# A nanobody against a YdhG-like protein, side chain by side chain

Our starting design was a 125-residue nanobody that sat across a largely helical face of a YdhG-like domain-containing protein from Dyadobacter. Every structure and outcome here came from computational prediction rather than measurement.

The target: MRDIDRYFMEKPEPARSCLVALRHLILSFDPQIREDWQYKMPFYKLGPKRLCYLWTEKKAGTPYLGIVDGYLLDHPLLLAEKRSRMKILLINPAEDLPLETIHEILEKARANLRIQ

The starting nanobody: DVQLVESGGGLVQPGGSLRLSCAASGRTSRTLPTGWFRQAPGKEREFVVAINVFGRTKDAVSLEGRFTISRDNAKNTVYLQINSLRPEDTAVYYCASGPYLMSEGGVRPESVDYWGQGTLVTVSS

This is the structural model for those sequences.
């Protein structure tokens, strides 16, 4: 079993289903997205550039979508907290995914990668 | 786990139309690309069309625009409208789902994660 598959399979519910749903959503967003296992986390890349990643909060285990170059994005639901580069979107694992919000954030993040 | 249930197959005359449905269940199915393959008698299963949750579609080049896919996210159901039916469209149509259905390049049956049982479409000659 690949380490990335183990990462998803070892999460308790409801976080496991939430993270798997997010994984599917990201992979379907752009036909050129590649999934990679970096820093013991799932990363999603367009060519050599990292778009986003999936992780969980340390304290509560809340799933989140991380935007690698989050500092280039302003969105009400994207949080920097103590991060200098990355921003995160916290996802409530007990609710349906906020598809429009995720789509908007991914579109903006991809657009920023294309300018660079 | 993801389950896919097709409906809407049947016998139709040439030039007619048919609408297939694929109802998906399972929590992780709600964000998966979903689409259709078909298998004519004596042939391999071939990709027809797919749609992701954002509404983006991917078609097989040979379909000449006669196949239209749509998605109702609230019902977690995908529809395939087949117009101007021809005898060569006779096949078992399979709902298919998986994260790589929208990937660039050809989509092979081996890369599909979930299959329905299939629904038969017969176009009379």
């Amino acid at each position: 079993m690949r380490d990335i598959d183990r990462y998803f399979m070892e999460k308790p519910e409801p976080a496991r289903s939430c993270l798997v749903a997010l994984r599917h959503l990201i992979l379907s967003f752009d036909p050129q997205i590649r999934e990679d296992w970096q820093y013991k986390m799932p990363f999603y890349k367009l060519g050599p550039k990292r778009l986003c990643y999936l992780w969980t909060e340390k304290k509560a285990g809340t799933p989140y979508l991380g935007i690698v170059d989050g500092y280039l994005l302003d969105h009400p639901l994207l949080l920097a907290e103590k991060r200098s580069r990355m921003k995160i979107l916290l996802i409530n694992p007990a609710e349906d995914l906020p598809l429009e919000t995720i789509h908007e954030i991914l579109e903006k993040a991809r657009a920023n990668l294309r300018i660079q | 786990d993801v389950q896919l249930v097709e409906s809407g197959g049947g016998l139709v005359q040439p030039g007619g139309s048919l609408r297939l449905s694929c109802a998906a269940s399972g929590r992780t199915s709600r964000t998966l690309p979903t689409g259709w393959f078909r298998q004519a008698p004596g042939k391999e299963r071939e990709f027809v069309v797919a749609i992701n949750v954002f509404g983006r579609t991917k078609d097989a080049v040979s379909l000449e625009g006669r196949f239209t896919i749509s998605r109702d996210n609230a019902k977690n159901t995908v529809y395939l409208q087949i117009n101007s039916l021809r005898p060569e469209d006779t096949a078992v149509y399979y709902c298919a789902s998986g994260p790589y259905l929208m990937s660039e390049g050809g989509v092979r049956p081996e890369s599909v994660d979930y299959w329905g049982q299939g629904t038969l479409v017969t176009v009379s000659s």

Residues are numbered sequentially along each chain, with no antibody scheme. From the binder's CDR1, Arg27, Thr28, Thr31, Leu32 and Pro33 lay along the target helix between Ser17 and Ser28. In CDR2, Phe54 rested against the target's Leu25, Phe29 and His103, while the binder's Asn52 and Arg56 hydrogen-bonded to the target backbone. From CDR3, Pro99 and Tyr100 met the target's His24 and Leu27.

## CDR3 beside the target's Leu27 and Pro31

Let's begin with Tyr100→Arg, which was predicted to be harmful. The tyrosine had leaned on the target's Leu27, and with arginine the binder could not be placed with confidence. A flexible, charged side chain was probably a poor substitute for a ring beside that leucine.

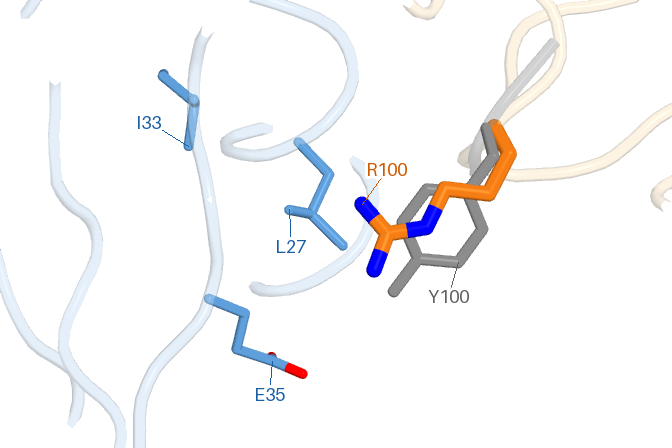
Tyr100→Arg, with the old side chain in gray, the new one in orange, and the target's Leu27, Ile33 and Glu35 in blue. Each close-up shows one of several predicted models, with close polar atoms joined by dashes; a bond that most other predictions lack is treated as absent in the text.

With Met102→Gln, the modelled interface deteriorated. Methionine had only grazed the target's Pro31, yet this mutant had no reliable binding pose. The two side chains are similar in length, so the added polarity may have been responsible.

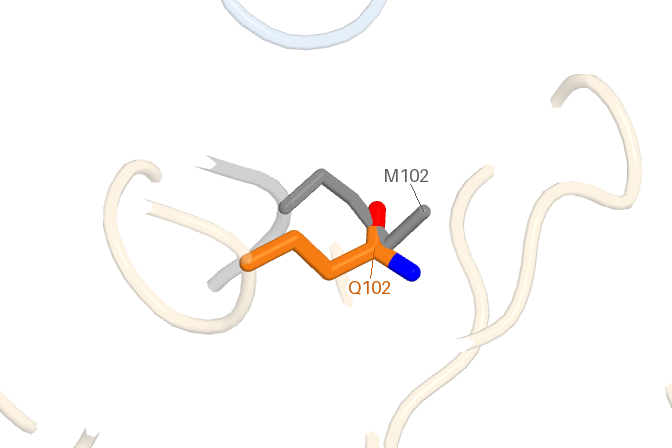
Met102→Gln, with no target residue close enough to be drawn.

At the same position, Met102→Leu was predicted to be helpful, and this mutant became the incumbent, the design to build on and to beat. Leucine also just brushed the target's Pro31, and the binder's Arg56 lost its hydrogen bond to the backbone of target Phe29. The contacts did not explain the gain.

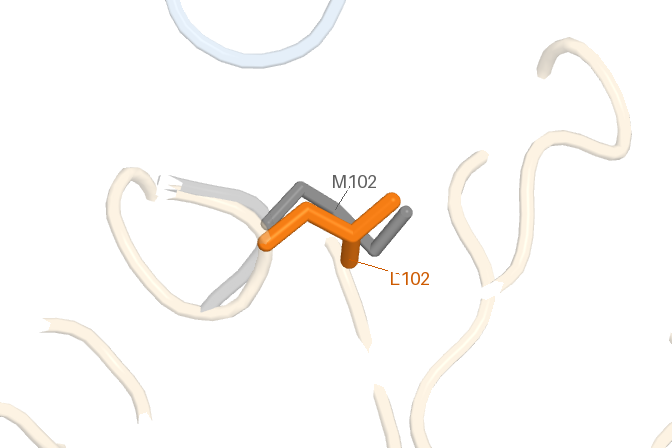
Met102→Leu, with no target residue within drawing range.

## CDR2 against the target helices

Phe54→Pro made the modelled interface deteriorate sharply. The ring had nestled against the target's Leu25, Phe29 and His103, and without it no dependable pose emerged. Proline offers much less surface and also constrains the backbone, and either could have mattered.

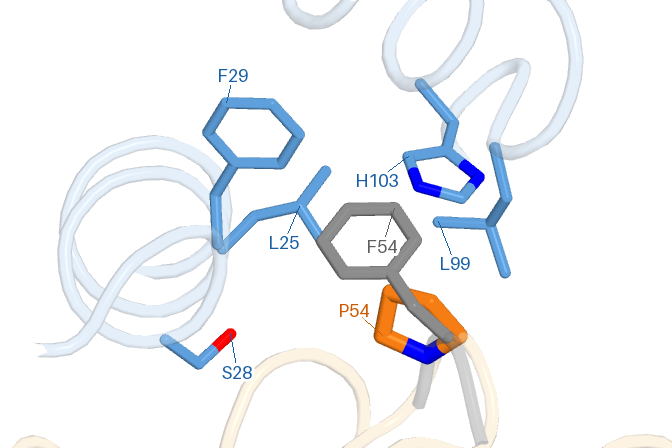
Phe54→Pro laid onto the earlier design's pose, with the target's Leu25, Ser28, Phe29, Leu99 and His103.

Phe54→Ser was predicted to be very harmful, again leaving the binder's placement uncertain. Serine lacks proline's backbone constraint, so the likelier common cause was the loss of a large ring from a mostly hydrophobic patch.

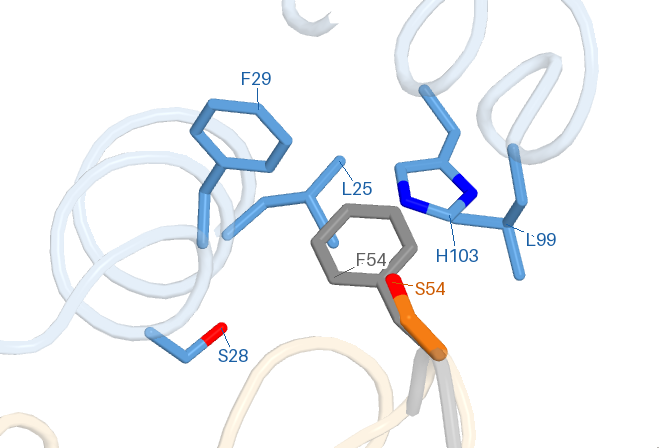
Phe54→Ser laid onto the earlier design's pose, with the target's Leu25, Ser28, Phe29, Leu99 and His103.

## Around the target's His24 and along the rim

Back in CDR3, Tyr100→Phe was predicted to be harmful. The pose shifted, and the residue traded its packing against target Leu27 for a hydrogen bond from its backbone to target His24. The binder's Phe54 and Pro99 gained contacts, but CDR1 lost some with the target's Ser17, Val20 and Ala21. Tyrosine's hydroxyl may have helped set the pose, although it had no evident bonding partner.

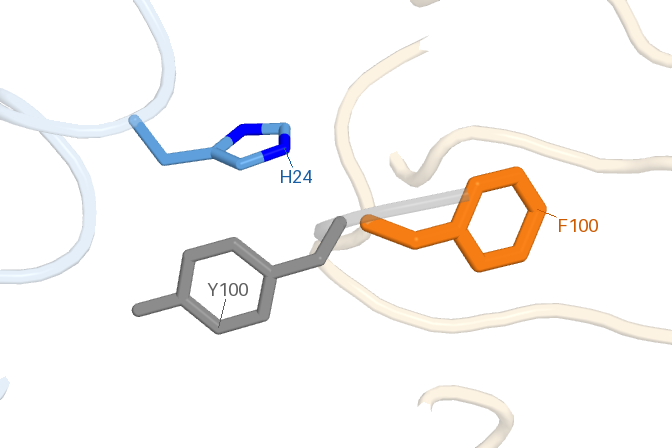
Tyr100→Phe beside the target's His24, with the old binder laid onto the new pose.

In CDR1, Arg30→Lys was predicted to be harmless, and the incumbent stayed. Arginine had scarcely reached the target's Asp96, whereas lysine formed a salt bridge with it. Why no gain? Perhaps because a charge pair at the rim often does little more than repay the cost of displacing water.

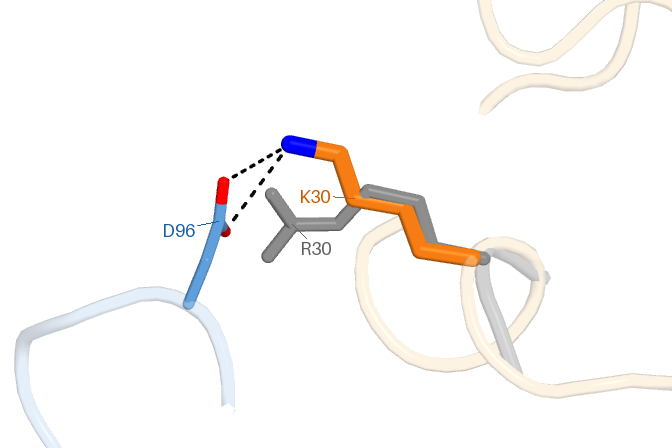
Arg30→Lys beside the target's Asp96.

With Leu32→Gln, the modelled interface deteriorated. Leucine had lain against the target's His24, while glutamine found no lasting partner. The binder's Thr31 and Phe54 picked up contacts, but CDR1 lost others with target Ser17, Val20 and Ala21. Nonpolar packing against the histidine ring plausibly helped seat the loop.

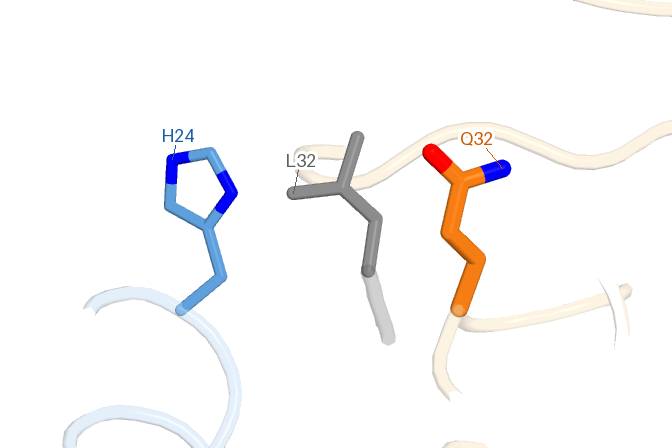
Leu32→Gln beside the target's His24.

Arg56→His, in CDR2, left the modelled interface essentially unchanged and was not kept. It removed a positive charge from near the target's Arg110 and left a faint contact with target Phe29. That apparent repulsion had presumably cost little.

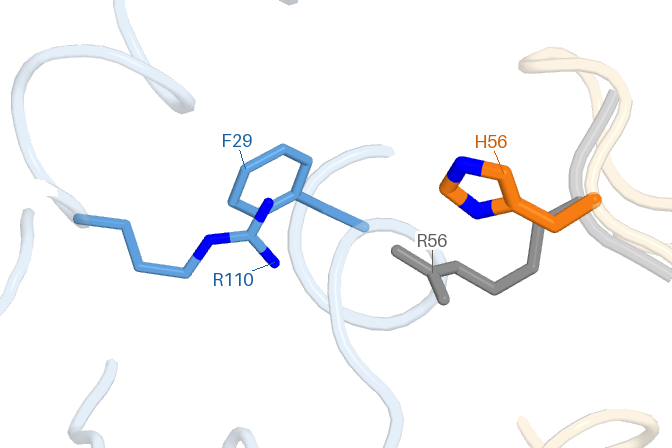
Arg56→His with the target's Phe29 and Arg110.

The CDR3 mutation Ser103→Ile was predicted to be severely harmful. Serine had only skimmed the target's Pro31, yet the mutant could not be positioned reliably. So slight a contact did not account for this, though a bulky, branched side chain might have crowded or reshaped the loop.

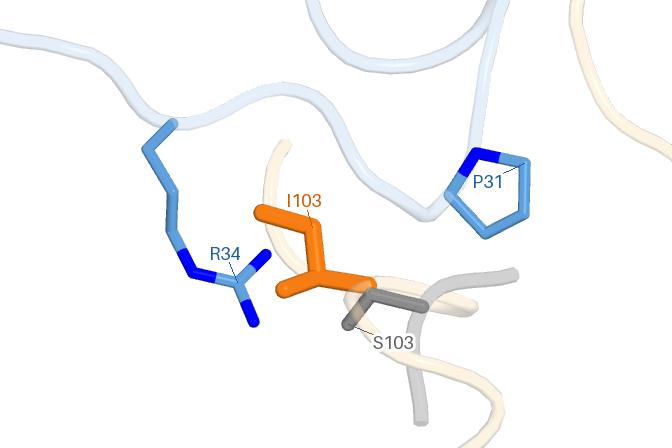
Ser103→Ile laid onto the earlier design's pose, with the target's Pro31 and Arg34.

## CDR1 between the helix and the target's Leu97

With Thr28→Tyr, the modelled interface improved greatly, and this mutant became the incumbent. Threonine had touched the target's Ser17 and Val20; tyrosine spread across Ser17, Cys18 and Ala21 and reached Leu97 in a neighbouring target loop. The binder's Arg56 gained a hydrogen bond to the backbone of target Ser28, while its Arg27 lost some packing and its Thr31 a hydrogen bond. A broad ring bridging helix and loop seems to have outweighed those losses.

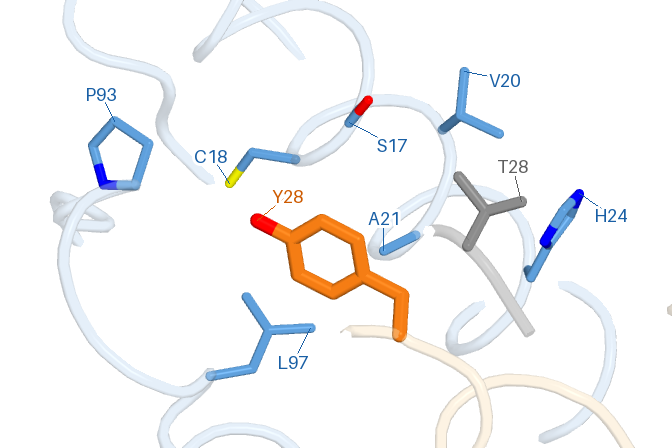
Thr28→Tyr with the target's Ser17, Cys18, Val20, Ala21, His24, Pro93 and Leu97.

Tyr28→Glu was predicted to be very harmful. Glutamate touched only the target's Val20. The earlier contacts of binder Arg27 and Thr31 returned, but Arg56 lost its new bond and binder Glu104 came away from target Pro31. A carboxylate was probably ill suited to the largely nonpolar surface that the ring had covered.

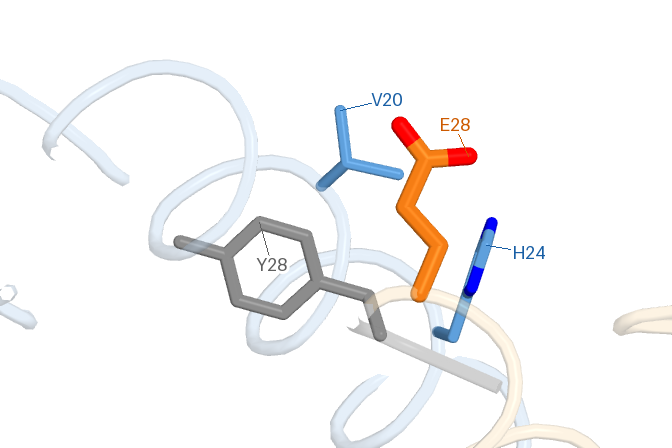
Tyr28→Glu with the target's Val20 and His24, the old binder laid onto the new pose.

After Tyr28→Asn, the modelled interface deteriorated markedly. Asparagine kept contact with target Ala21 and hydrogen-bonded to the backbone of target Leu97, and the binder's Arg27 even gained a salt bridge to target Asp96. But packing against the target's Ser17 and Cys18 vanished, as did some by binder Thr31 and Glu104. New polar bonds apparently could not replace the ring's coverage.

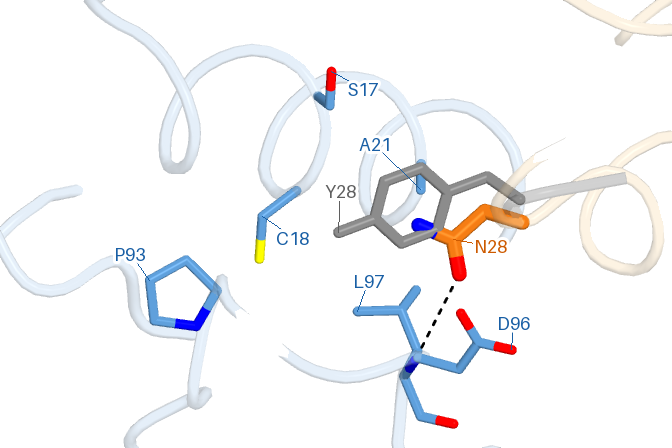
Tyr28→Asn with the target's Ser17, Cys18, Ala21, Pro93, Asp96 and Leu97.

## Around the target's Ser28 and Phe29

In CDR2, Phe54→Ile was predicted to be highly harmful. The ring's seat on target Leu25, Phe29 and His103 gave way to an uncertain pose. Taken with proline and serine, this suggested that hydrophobicity alone was insufficient and that the patch favored a large, flat aromatic.

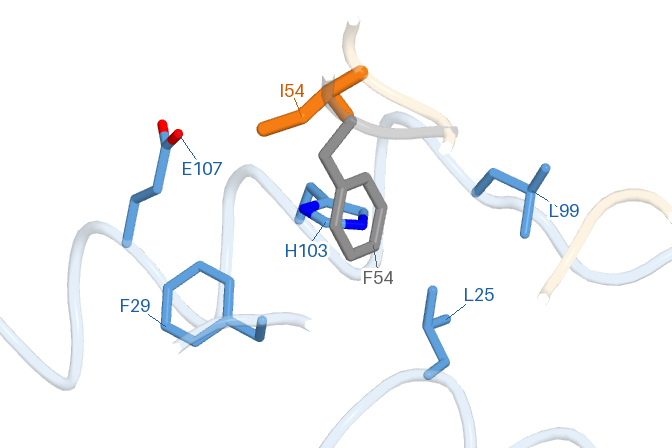
Phe54→Ile with the target's Leu25, Phe29, Leu99, His103 and Glu107.

Leu102→Gly made the modelled interface deteriorate. Leucine had lightly touched the target's Ser28 and Pro31, and glycine held no steady contact. The binder's Thr31 and Leu32 also lost their packing along the helix, although Thr31 and Phe54 found other contacts. Together with the glutamine result, this hinted that some nonpolar bulk here steadied CDR3.

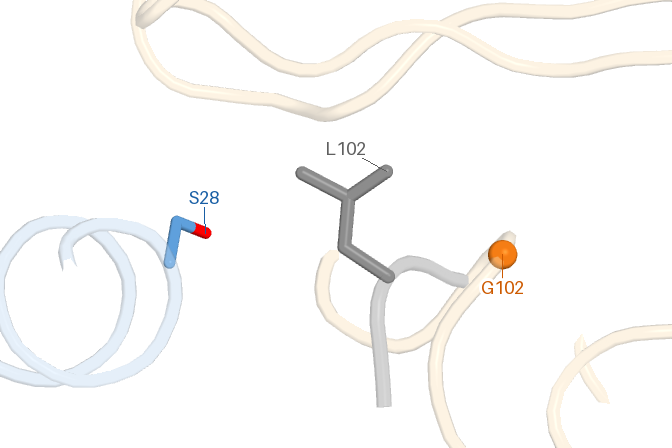
Leu102→Gly beside the target's Ser28.

Asn52→Asp was predicted to be very harmful. Asparagine had hydrogen-bonded to both the backbone and the side chain of target Ser28, and the mutant had no trustworthy pose. Aspartate has nearly the same shape but is charged and cannot donate a hydrogen bond to a backbone carbonyl, which likely explains the loss.

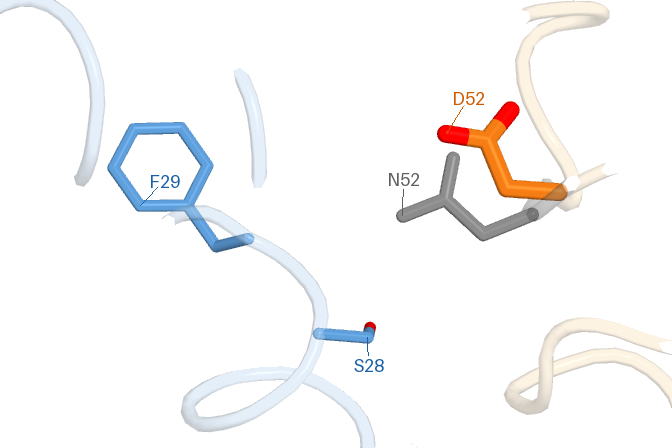
Asn52→Asp with the target's Ser28 and Phe29.

## CDR1 beside the target's Leu99

With Arg30→Ile, the modelled interface improved, giving a new incumbent. By this stage arginine lay against the target's Leu99, and isoleucine kept that same partner. The contacts alone did not show why it did better, but a compact hydrocarbon plausibly suited a leucine more than a long, charged chain did.

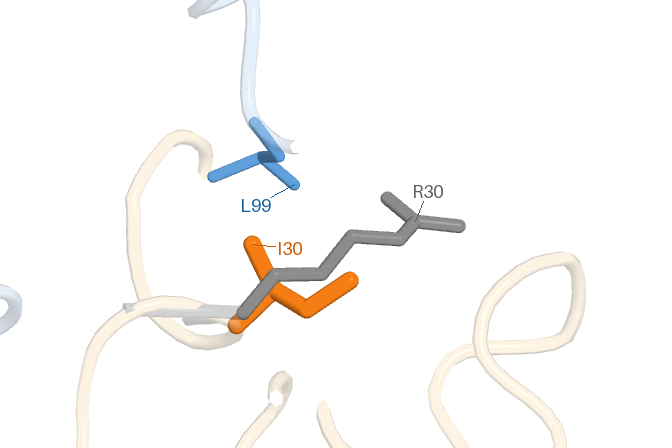
Arg30→Ile beside the target's Leu99.

## The interface as a whole

The best design carried Thr28→Tyr + Arg30→Ile + Met102→Leu. Its interface was confidently modelled and predicted to be far better than the one we started with.

Its sequence: DVQLVESGGGLVQPGGSLRLSCAASGRYSITLPTGWFRQAPGKEREFVVAINVFGRTKDAVSLEGRFTISRDNAKNTVYLQINSLRPEDTAVYYCASGPYLLSEGGVRPESVDYWGQGTLVTVSS

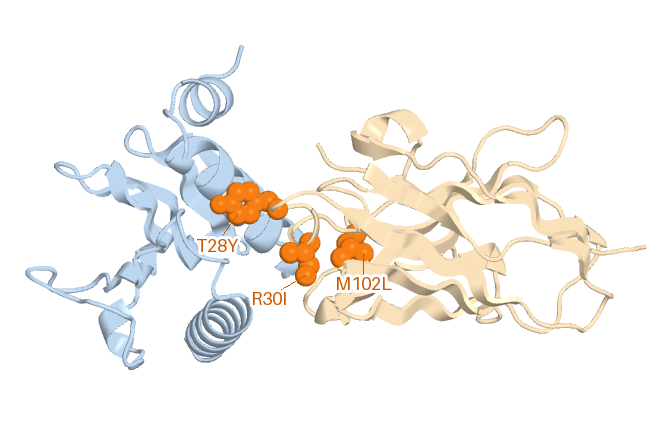
The whole final complex, with the target in pale blue, the binder in pale orange, and the side chains that differ from the start as orange spheres.

So what did this target want? The predictions favored two aromatic anchors on the binder: Tyr28, spanning the target's Ser17, Cys18, Ala21 and Leu97, and Phe54, against the target's Leu25, Phe29 and His103. They also favored a neutral hydrogen-bond donor, binder Asn52, facing target Ser28. In support, the binder did best with Leu32 on target His24, Tyr100 on target Leu27 and Ile30 on target Leu99, along with a nonpolar Leu102 and a small Ser103 in CDR3.

The predictions argued against shrinking either anchor, putting charge at binder positions 28, 52 or 100, making 32 or 102 polar, or adding branched bulk at 103. Extra salt bridges at the rim brought no evident reward. What they favored most was well-fitted side chains covering the target's nonpolar patches, with the hydrogen bonds to its Ser28 left intact.